Researcher: The target is a TonB C-terminal domain-containing protein from Acidobacteriota: MKVDTEPPAPKPLLKPVSGGVLNGMAVSLPAPTYPETARRMRVSGIVEVDVIVDENGKVISAQALSGPSALRDVAVQAALRARFTPTKLSGQPVKISGRINYNFTLPR

The starting antibody Fv, numbered sequentially along each chain, is: VH: QVQLQETGGGLVQPGASMKLSCKASGFALADTLTYWVRQRPGQGLEWVAWINKEIGQKDYNDKVKGRATITRDTSSNTAYLQMSSLTSEDTAVYYCARDEYHMAYWGQGTTVTVSS VL: DIVLTQTPLTLPVSPGQRATISCRASQSLEEGGKNYLQWYQQKPGQPPKLLVYWASKLASGVPARFSGSGSGTDFTLTIHPVEPEDFATYFCQQDYSATDTFGGGTKLEIK

This is the structural model for those sequences.
């Protein structure tokens, strides 16, 4: 009778895998609320939010990298509510690092 | 006490340039959204440009885009509107206005007359 | 550009009566439960004075005889009762879009 000598599955990576721009890979990408004061003051533009997505597809870390200061907090809050399909590497679920771009445009 | 005062109007020839000033007191222009709005003789109001407080974003009415520049100088608390290639269609009273609950504070206006 | 159409162009009224001024927008001015429409009063030789913001909220120091109503594309300024100092031109204005526009004005005249 042979003893099974297959090694245990590799442990999950300590560092997230780089995923780049994640906008198109979201299962759910809630829009941020346009802050009333920012809209009134005509503040617009793109907020880039750096995120870490866990093995279950949840955003567990969000930090604004760029964009108008008046828009950053709502973009970060929206990013924390985003959801992604879990990513696997060699059959193992992994964390993903990436960016979510939020384009705040004033109505025409 | 919040106050805005426009200067720099007068008679100019077609094709000339102008530079209007809006001196603010009682508040800092860098903290507000500032408008230039004009009123042609016997007509209604037309926005010309705005400059916001954050990163100095600005926009212009299509009728003046390419020949108008809105700026501000925080050290003198003054906003400016510079326009070139003036025509008779630019003849108007020019107001600067500040956003607080929309355009609540207006200057008295400065008159620009473009005629040959 | 959002077009604001005011009616009537001229409104003759007597002091003590009700004046009703209409502003129609070429698209909805409503977002998030707010209507981005203002009313201004302008007397000859003076800058405009804000009367109403967000369609229905009175600006500070504006008498209660002024009121604004409406939503979406149709808005109304009502003055009741009209006082002698109310004879002036009235403008609606939208800041829904980044390209602000004004109505053509309604001149309130003594009848």
């Amino acid at each position: 009778m042979k003893v099974d000598t297959e090694p245990p599955a590799p442990k999950p990576l300590l560092k997230p895998v780089s995923g780049g721009v994640l906008n198109g890979m979201a299962v759910s990408l809630p829009a941020p609320t346009y802050p009333e004061t920012a809209r009134r003051m005509r503040v617009s533009g793109i907020v880039e939010v750096d995120v870490i997505v866990d093995e279950n597809g949840k955003v567990i870390s969000a930090q604004a990298l760029s964009g108008p200061s008046a828009l950053r907090d709502v973009a970060v809050q929206a990013a924390l509510r985003a959801r992604f399909t879990p990513t696997k590497l060699s059959g193992q679920p992994v964390k993903i690092s990436g960016r979510i771009n939020y384009n705040f445009t004033l109505p025409r | 006490q919040v106050q805005l005062q426009e200067t720099g109007g007068g008679l100019v020839q077609p094709g000339a340039s102008m530079k209007l000033s809006c001196k603010a007191s009682g508040f800092a222009l860098a903290d507000t959204l500032t408008y230039w709005v004009r009123q042609r003789p016997g007509q209604g109001l037309e926005w010309v440009a705005w400059i916001n407080k954050e990163i100095g974003q600005k926009d212009y009415n299509d009728k003046v885009k390419g020949r108008a520049t809105i700026t501000r100088d925080t050290s003198s608390n003054t906003a400016y509107l510079q326009m070139s290639s003036l025509t008779s269609e630019d003849t108007a009273v020019y107001y600067c206005a500040r956003d607080e609950y929309h355009m609540a504070y207006w200057g008295q206006g400065t008159t620009v007359t473009v005629s040959s | 550009d959002i077009v604001l159409t005011q009616t009537p162009l001229t409104l003759p009224v007597s002091p003590g009566q009700r004046a009703t001024i209409s502003c129609r927008a070429s698209q909805s001015l409503e977002e998030g439960g707010k209507n981005y429409l203002q009313w201004y009063q302008q007397k000859p030789g003076q800058p405009p004075k804000l009367l109403v913001y967000w369609a229905s909220k009175l600006a500070s120091g504006v008498p209660a005889r002024f009121s604004g109503s409406g939503s979406g594309t149709d808005f109304t300024l009502t003055i009741h009762p009209v006082e002698p100092e109310d004879f002036a031109t009235y403008f609606c204005q939208q800041d829904y879009s980044a390209t602000d526009t004004f109505g053509g004005g309604t001149k309130l005249e003594i009848k």

Where do they meet?

Modeller: Every structure and outcome here is computed, not measured. The site runs from a target helix bearing Glu36, Arg39, Arg40 and Met41 into loop residues Arg42, Val43 and Ser44, alongside Leu106, Pro107 and Arg108. Both antibody chains converge on target Arg42.

Researcher: What comes of heavy-chain Leu33 to Asp with light-chain Asp100 to Tyr?

Modeller: The pair underperforms the start badly in silico. Leu33 lies against target Met41 and Arg42, and Asp100 forms a salt bridge with that arginine. Losing either could matter, but the variant cannot be placed reliably, so its contacts are unknown.

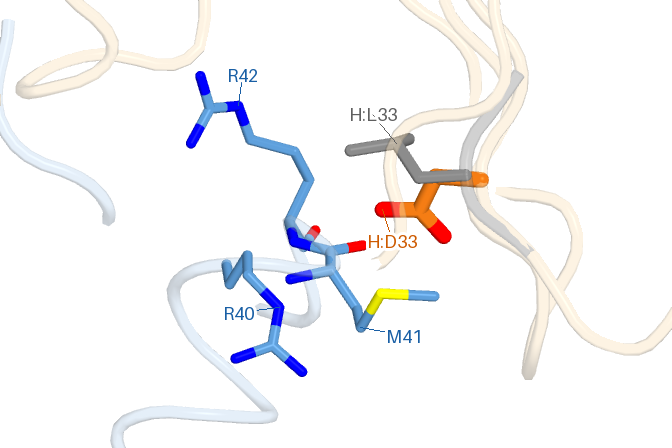
Heavy-chain Leu33 to Asp, overlaid on the earlier pose near target Arg40, Met41 and Arg42, with the old side chain gray, the new orange and the target blue. Here and below, any dashes link polar atoms that lie close in one sampled model; some don't hold up in repeat predictions, and the text doesn't count them.

Researcher: And heavy-chain Glu54 to Val with light-chain Tyr96 to Leu?

Modeller: This step underperforms, leaving the start as the running best. Val54 still touches target Val43, and Leu96 keeps the backbone hydrogen bond to target Arg39. The tyrosine's contact with target Pro107 disappears, perhaps outweighing new contacts with target Arg108.

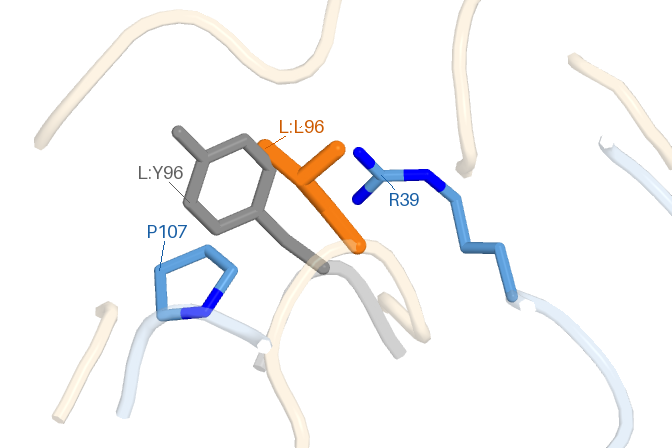
Light-chain Tyr96 to Leu, with target Arg39 and Pro107.

Researcher: How about heavy-chain Gln57 to Leu and Asp99 to Met?

Modeller: They underperform by a wide margin. Gln57 hydrogen-bonds to the backbone of target Ser44, which a leucine side chain cannot do, while Asp99 only grazes target Arg40 and Met41. That makes Gln57 the likelier loss, though no dependable pose confirms it.

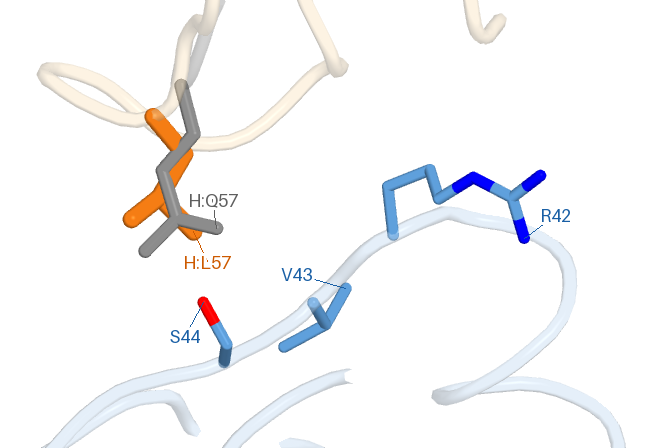
Heavy-chain Gln57 to Leu, with target Arg42, Val43 and Ser44.

Researcher: What about heavy-chain Asp31 to Glu with light-chain Ala98 to Ile?

Modeller: This outperforms the start in silico and becomes the running best. Ile98 retains alanine's contact with target Leu106 and its backbone bond to Pro107, adds packing against Arg42 and Arg108, and bonds to Arg42 through its backbone as light-chain Asp95 stops doing so. Heavy-chain position 31 only skims target Met41 either way. Fuller packing plausibly helps, but neither edit is tested alone.

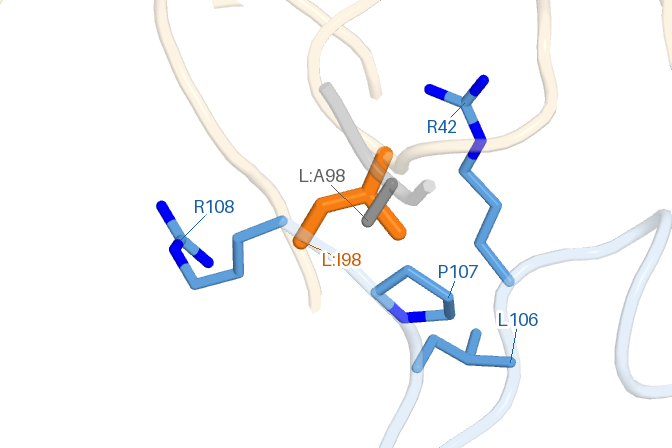
Light-chain Ala98 to Ile, with target Arg42, Leu106, Pro107 and Arg108.

Researcher: And heavy-chain Glu54 to Met and Tyr101 to Glu, with light-chain Asp100 to His?

Modeller: These fall far below the running best. Glu54's contacts with target Val43 and Pro68 are at stake, as is Asp100's bridge to Arg42; Tyr101 has no consistent partner. Removing the charge beside Arg42 may be costly, but the variant's placement is too uncertain to tell.

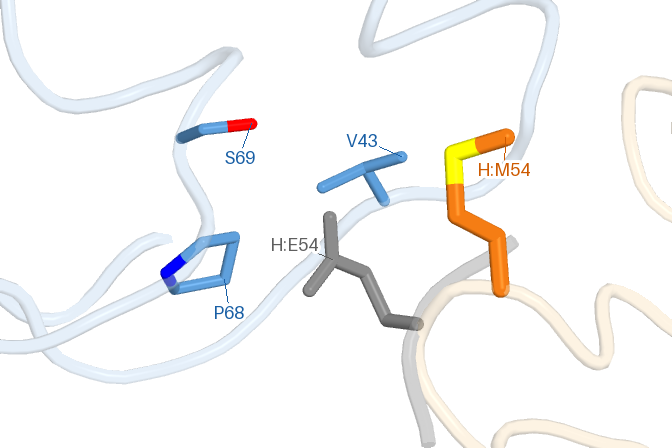
Heavy-chain Glu54 to Met, with target Val43, Pro68 and Ser69.

Researcher: What does light-chain Gly32 to Asn do?

Modeller: It comes out about level and is not kept. Neither residue engages the target consistently.

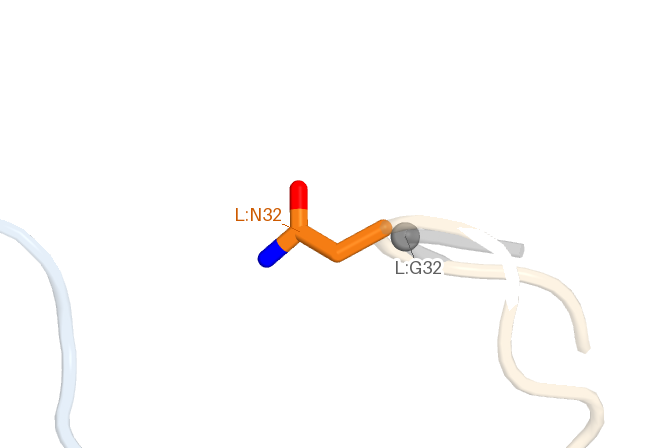
Light-chain Gly32 to Asn, with no target residue near enough to draw.

Researcher: How about heavy-chain Glu54 to Trp with light-chain Ile98 to Gly?

Modeller: In silico, that underperforms. Trp54 leaves target Val43 and Pro68, and Gly98 keeps only the backbone bond to target Pro107. Heavy-chain Asn52 also loses its bond to target Met41. New contacts with target Arg40 and Leu106 apparently fail to compensate.

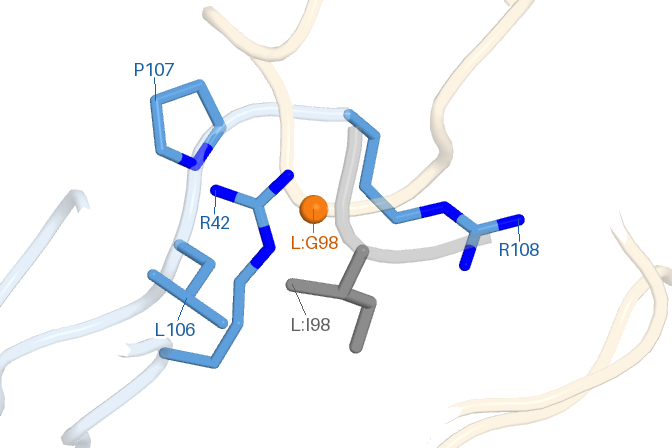
Light-chain Ile98 to Gly, with target Arg42, Leu106, Pro107 and Arg108.

Researcher: And heavy-chain Asp59 to Leu with light-chain Tyr36 to His?

Modeller: The result again underperforms. Leucine cannot maintain Asp59's salt bridge to target Arg108. The shorter histidine still meets target Arg39 but loses tyrosine's hydrogen bond and packing with target Glu36, whose bridge to light-chain Lys34 also goes. Either edit could be responsible.

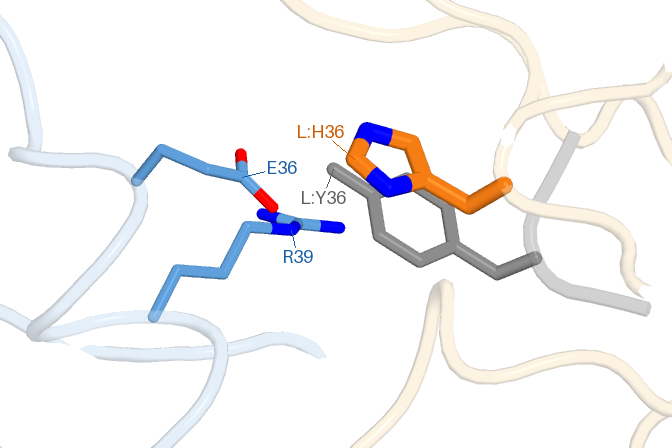
Light-chain Tyr36 to His, with target Glu36 and Arg39.

Researcher: What of heavy-chain Gln57 to Asp with light-chain Asp100 to Gln?

Modeller: This step underperforms severely. The shorter Asp57 loses the bond to target Ser44, and neutral Gln100 merely brushes target Arg42 where there was a salt bridge. Other contacts with Arg42 and Val43 vanish too, suggesting that these polar links support their neighbours.

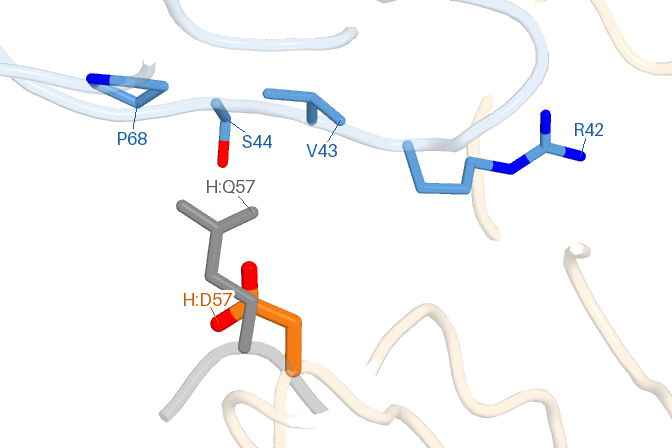
Heavy-chain Gln57 to Asp, with target Arg42, Val43, Ser44 and Pro68.

Researcher: And heavy-chain Asp99 to Ser, with light-chain Gly32 to Asn and Thr99 to Leu?

Modeller: Together they outperform the running best, and all are carried forward. Leu99 rests against target Arg108, which threonine scarcely reached. Ser99 trades aspartate's contact with target Arg40 for a faint one with Met41, and Asn32, which made little difference alone, still lacks a partner. Leucine may suit the arginine's hydrocarbon stretch, but its share is not isolated.

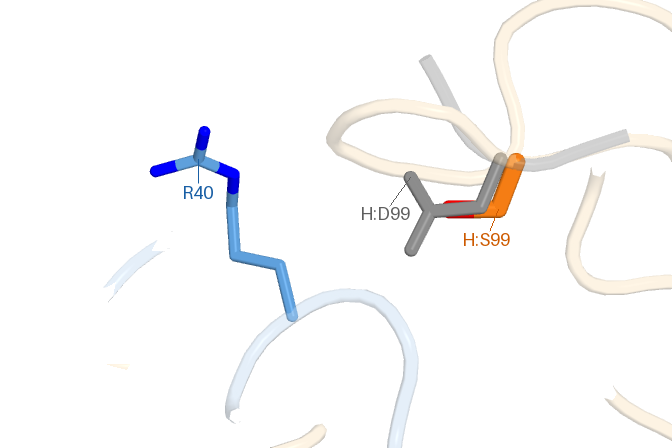
Heavy-chain Asp99 to Ser, with target Arg40.

Researcher: How do heavy-chain Asn52 to Tyr and Tyr101 to Val fare?

Modeller: They underperform heavily in silico. In the running best, Asn52 hydrogen-bonds to the backbone of target Met41 and Arg42, and Tyr101 now leans on Arg40. A bulky ring at 52 probably disrupts those bonds, although no trustworthy pose emerges.

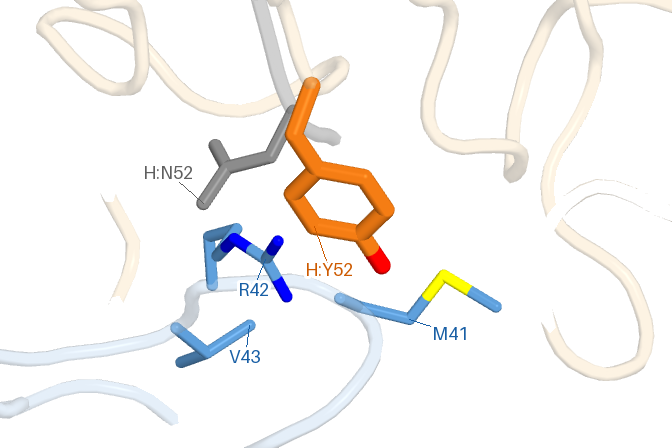
Heavy-chain Asn52 to Tyr, with target Met41, Arg42 and Val43.

Researcher: What about heavy-chain Thr32 to Ala and Lys58 to Thr, with light-chain Glu31 to Tyr?

Modeller: The running best outperforms this variant by far. Those heavy-chain positions have little or no target contact before or after. Tyr31 lies against target Tyr34 and Arg39 and bonds to the former's backbone, but gives up glutamate's salt bridge to Arg39. Charge pairing seems worth more here than added contact.

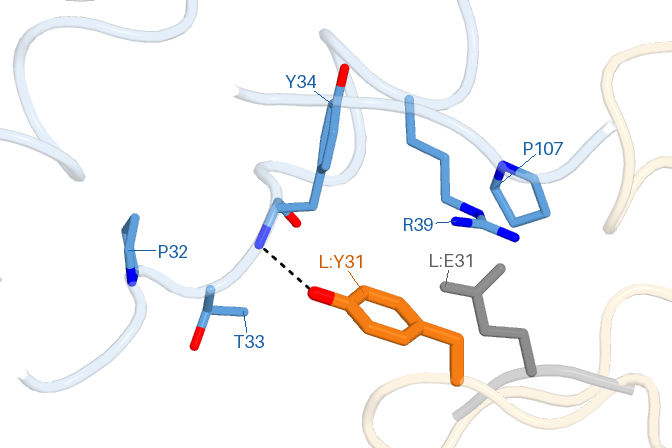
Light-chain Glu31 to Tyr, with target residues including Tyr34 and Arg39.

Researcher: And heavy-chain His102 to Gly?

Modeller: It outperforms in silico and joins the running best. Neither residue holds a target contact, so the effect is presumably indirect. Glycine may let the loop adjust, since neighbouring Tyr101 gains a hydrogen bond to target Arg40. Yet light-chain Tyr36 loses its bond to target Glu36, so the contacts explain this only partly.

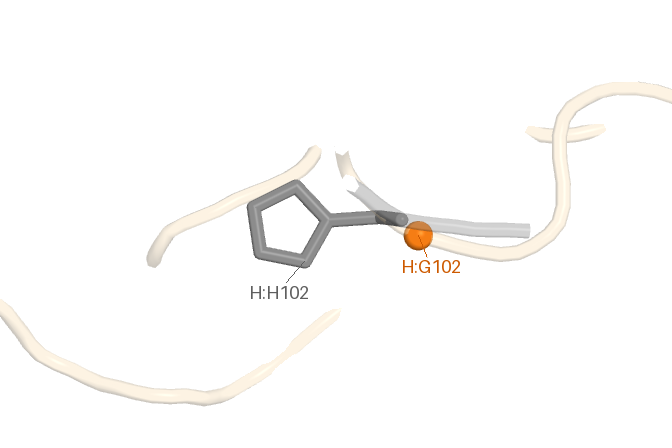
Heavy-chain His102 to Gly, with no target residue near enough to draw.

Researcher: What does heavy-chain Asn52 to Ile do?

Modeller: That edit underperforms. Isoleucine nestles against target Arg42 and Val43 but forfeits the hydrogen bonds to the Met41 and Arg42 backbone, and heavy-chain Glu54 loses target Pro68. As a lone edit, it suggests that this backbone needs a polar partner.

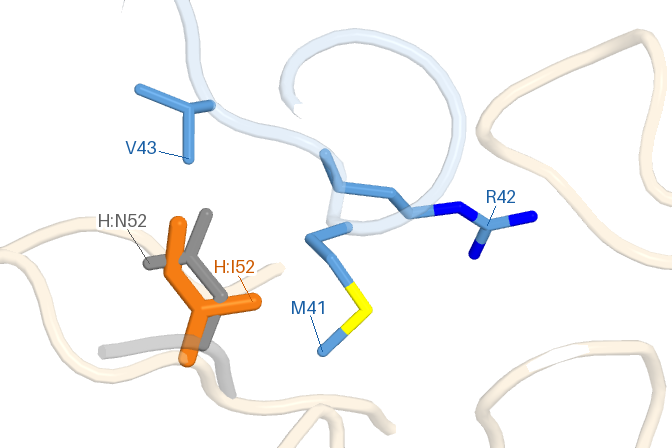
Heavy-chain Asn52 to Ile, with target Met41, Arg42 and Val43.

Researcher: And heavy-chain Gln57 to Trp with light-chain Leu99 to Trp?

Modeller: The pair underperforms sharply. Trp99 still meets target Arg108. Trp57 exchanges the bond to target Ser44 for packing against Val43 and Pro68, which heavy-chain Glu54 loses, and heavy-chain Asn52 loses its bond to target Arg42. The large ring may crowd this loop.

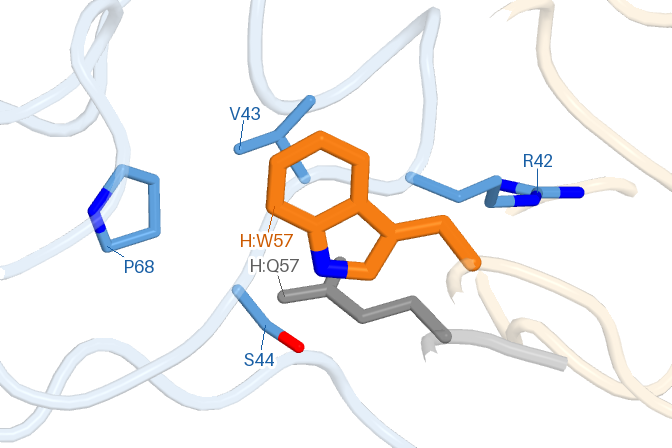
Heavy-chain Gln57 to Trp, with target Arg42, Val43, Ser44 and Pro68.

Researcher: Which design is best overall?

Modeller: The one carrying heavy-chain Asp31 to Glu, Asp99 to Ser and His102 to Gly, with light-chain Gly32 to Asn, Ala98 to Ile and Thr99 to Leu. It far outperforms the start in silico, with a confidently predicted interface: VH: QVQLQETGGGLVQPGASMKLSCKASGFALAETLTYWVRQRPGQGLEWVAWINKEIGQKDYNDKVKGRATITRDTSSNTAYLQMSSLTSEDTAVYYCARSEYGMAYWGQGTTVTVSS VL: DIVLTQTPLTLPVSPGQRATISCRASQSLEENGKNYLQWYQQKPGQPPKLLVYWASKLASGVPARFSGSGSGTDFTLTIHPVEPEDFATYFCQQDYSILDTFGGGTKLEIK

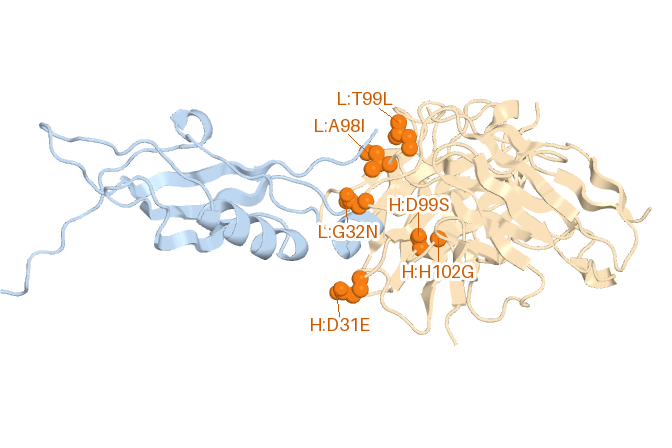
The final complex, with the target pale blue, the binder pale orange and side chains that differ from the start as orange spheres.

Researcher: So what does this target want from a binder?

Modeller: The predictions favor acidic partners for its arginines: light-chain Asp100 for Arg42, light-chain Glu31 for Arg39 and heavy-chain Asp59 for Arg108. They favor amides, heavy-chain Asn52 and Gln57, along the target backbone from Met41 to Ser44. Aliphatic side chains at light-chain 98 and 99 and tyrosine at 96 suit target Leu106 to Arg108, and glycine is preferred to histidine at heavy-chain 102.

Most edits come in groups, so individual roles remain inferences. Still, the predictions argue against neutralizing those acids, stripping the side chain from light-chain 98, or trading hydrogen bonds with the target's backbone for hydrophobic bulk.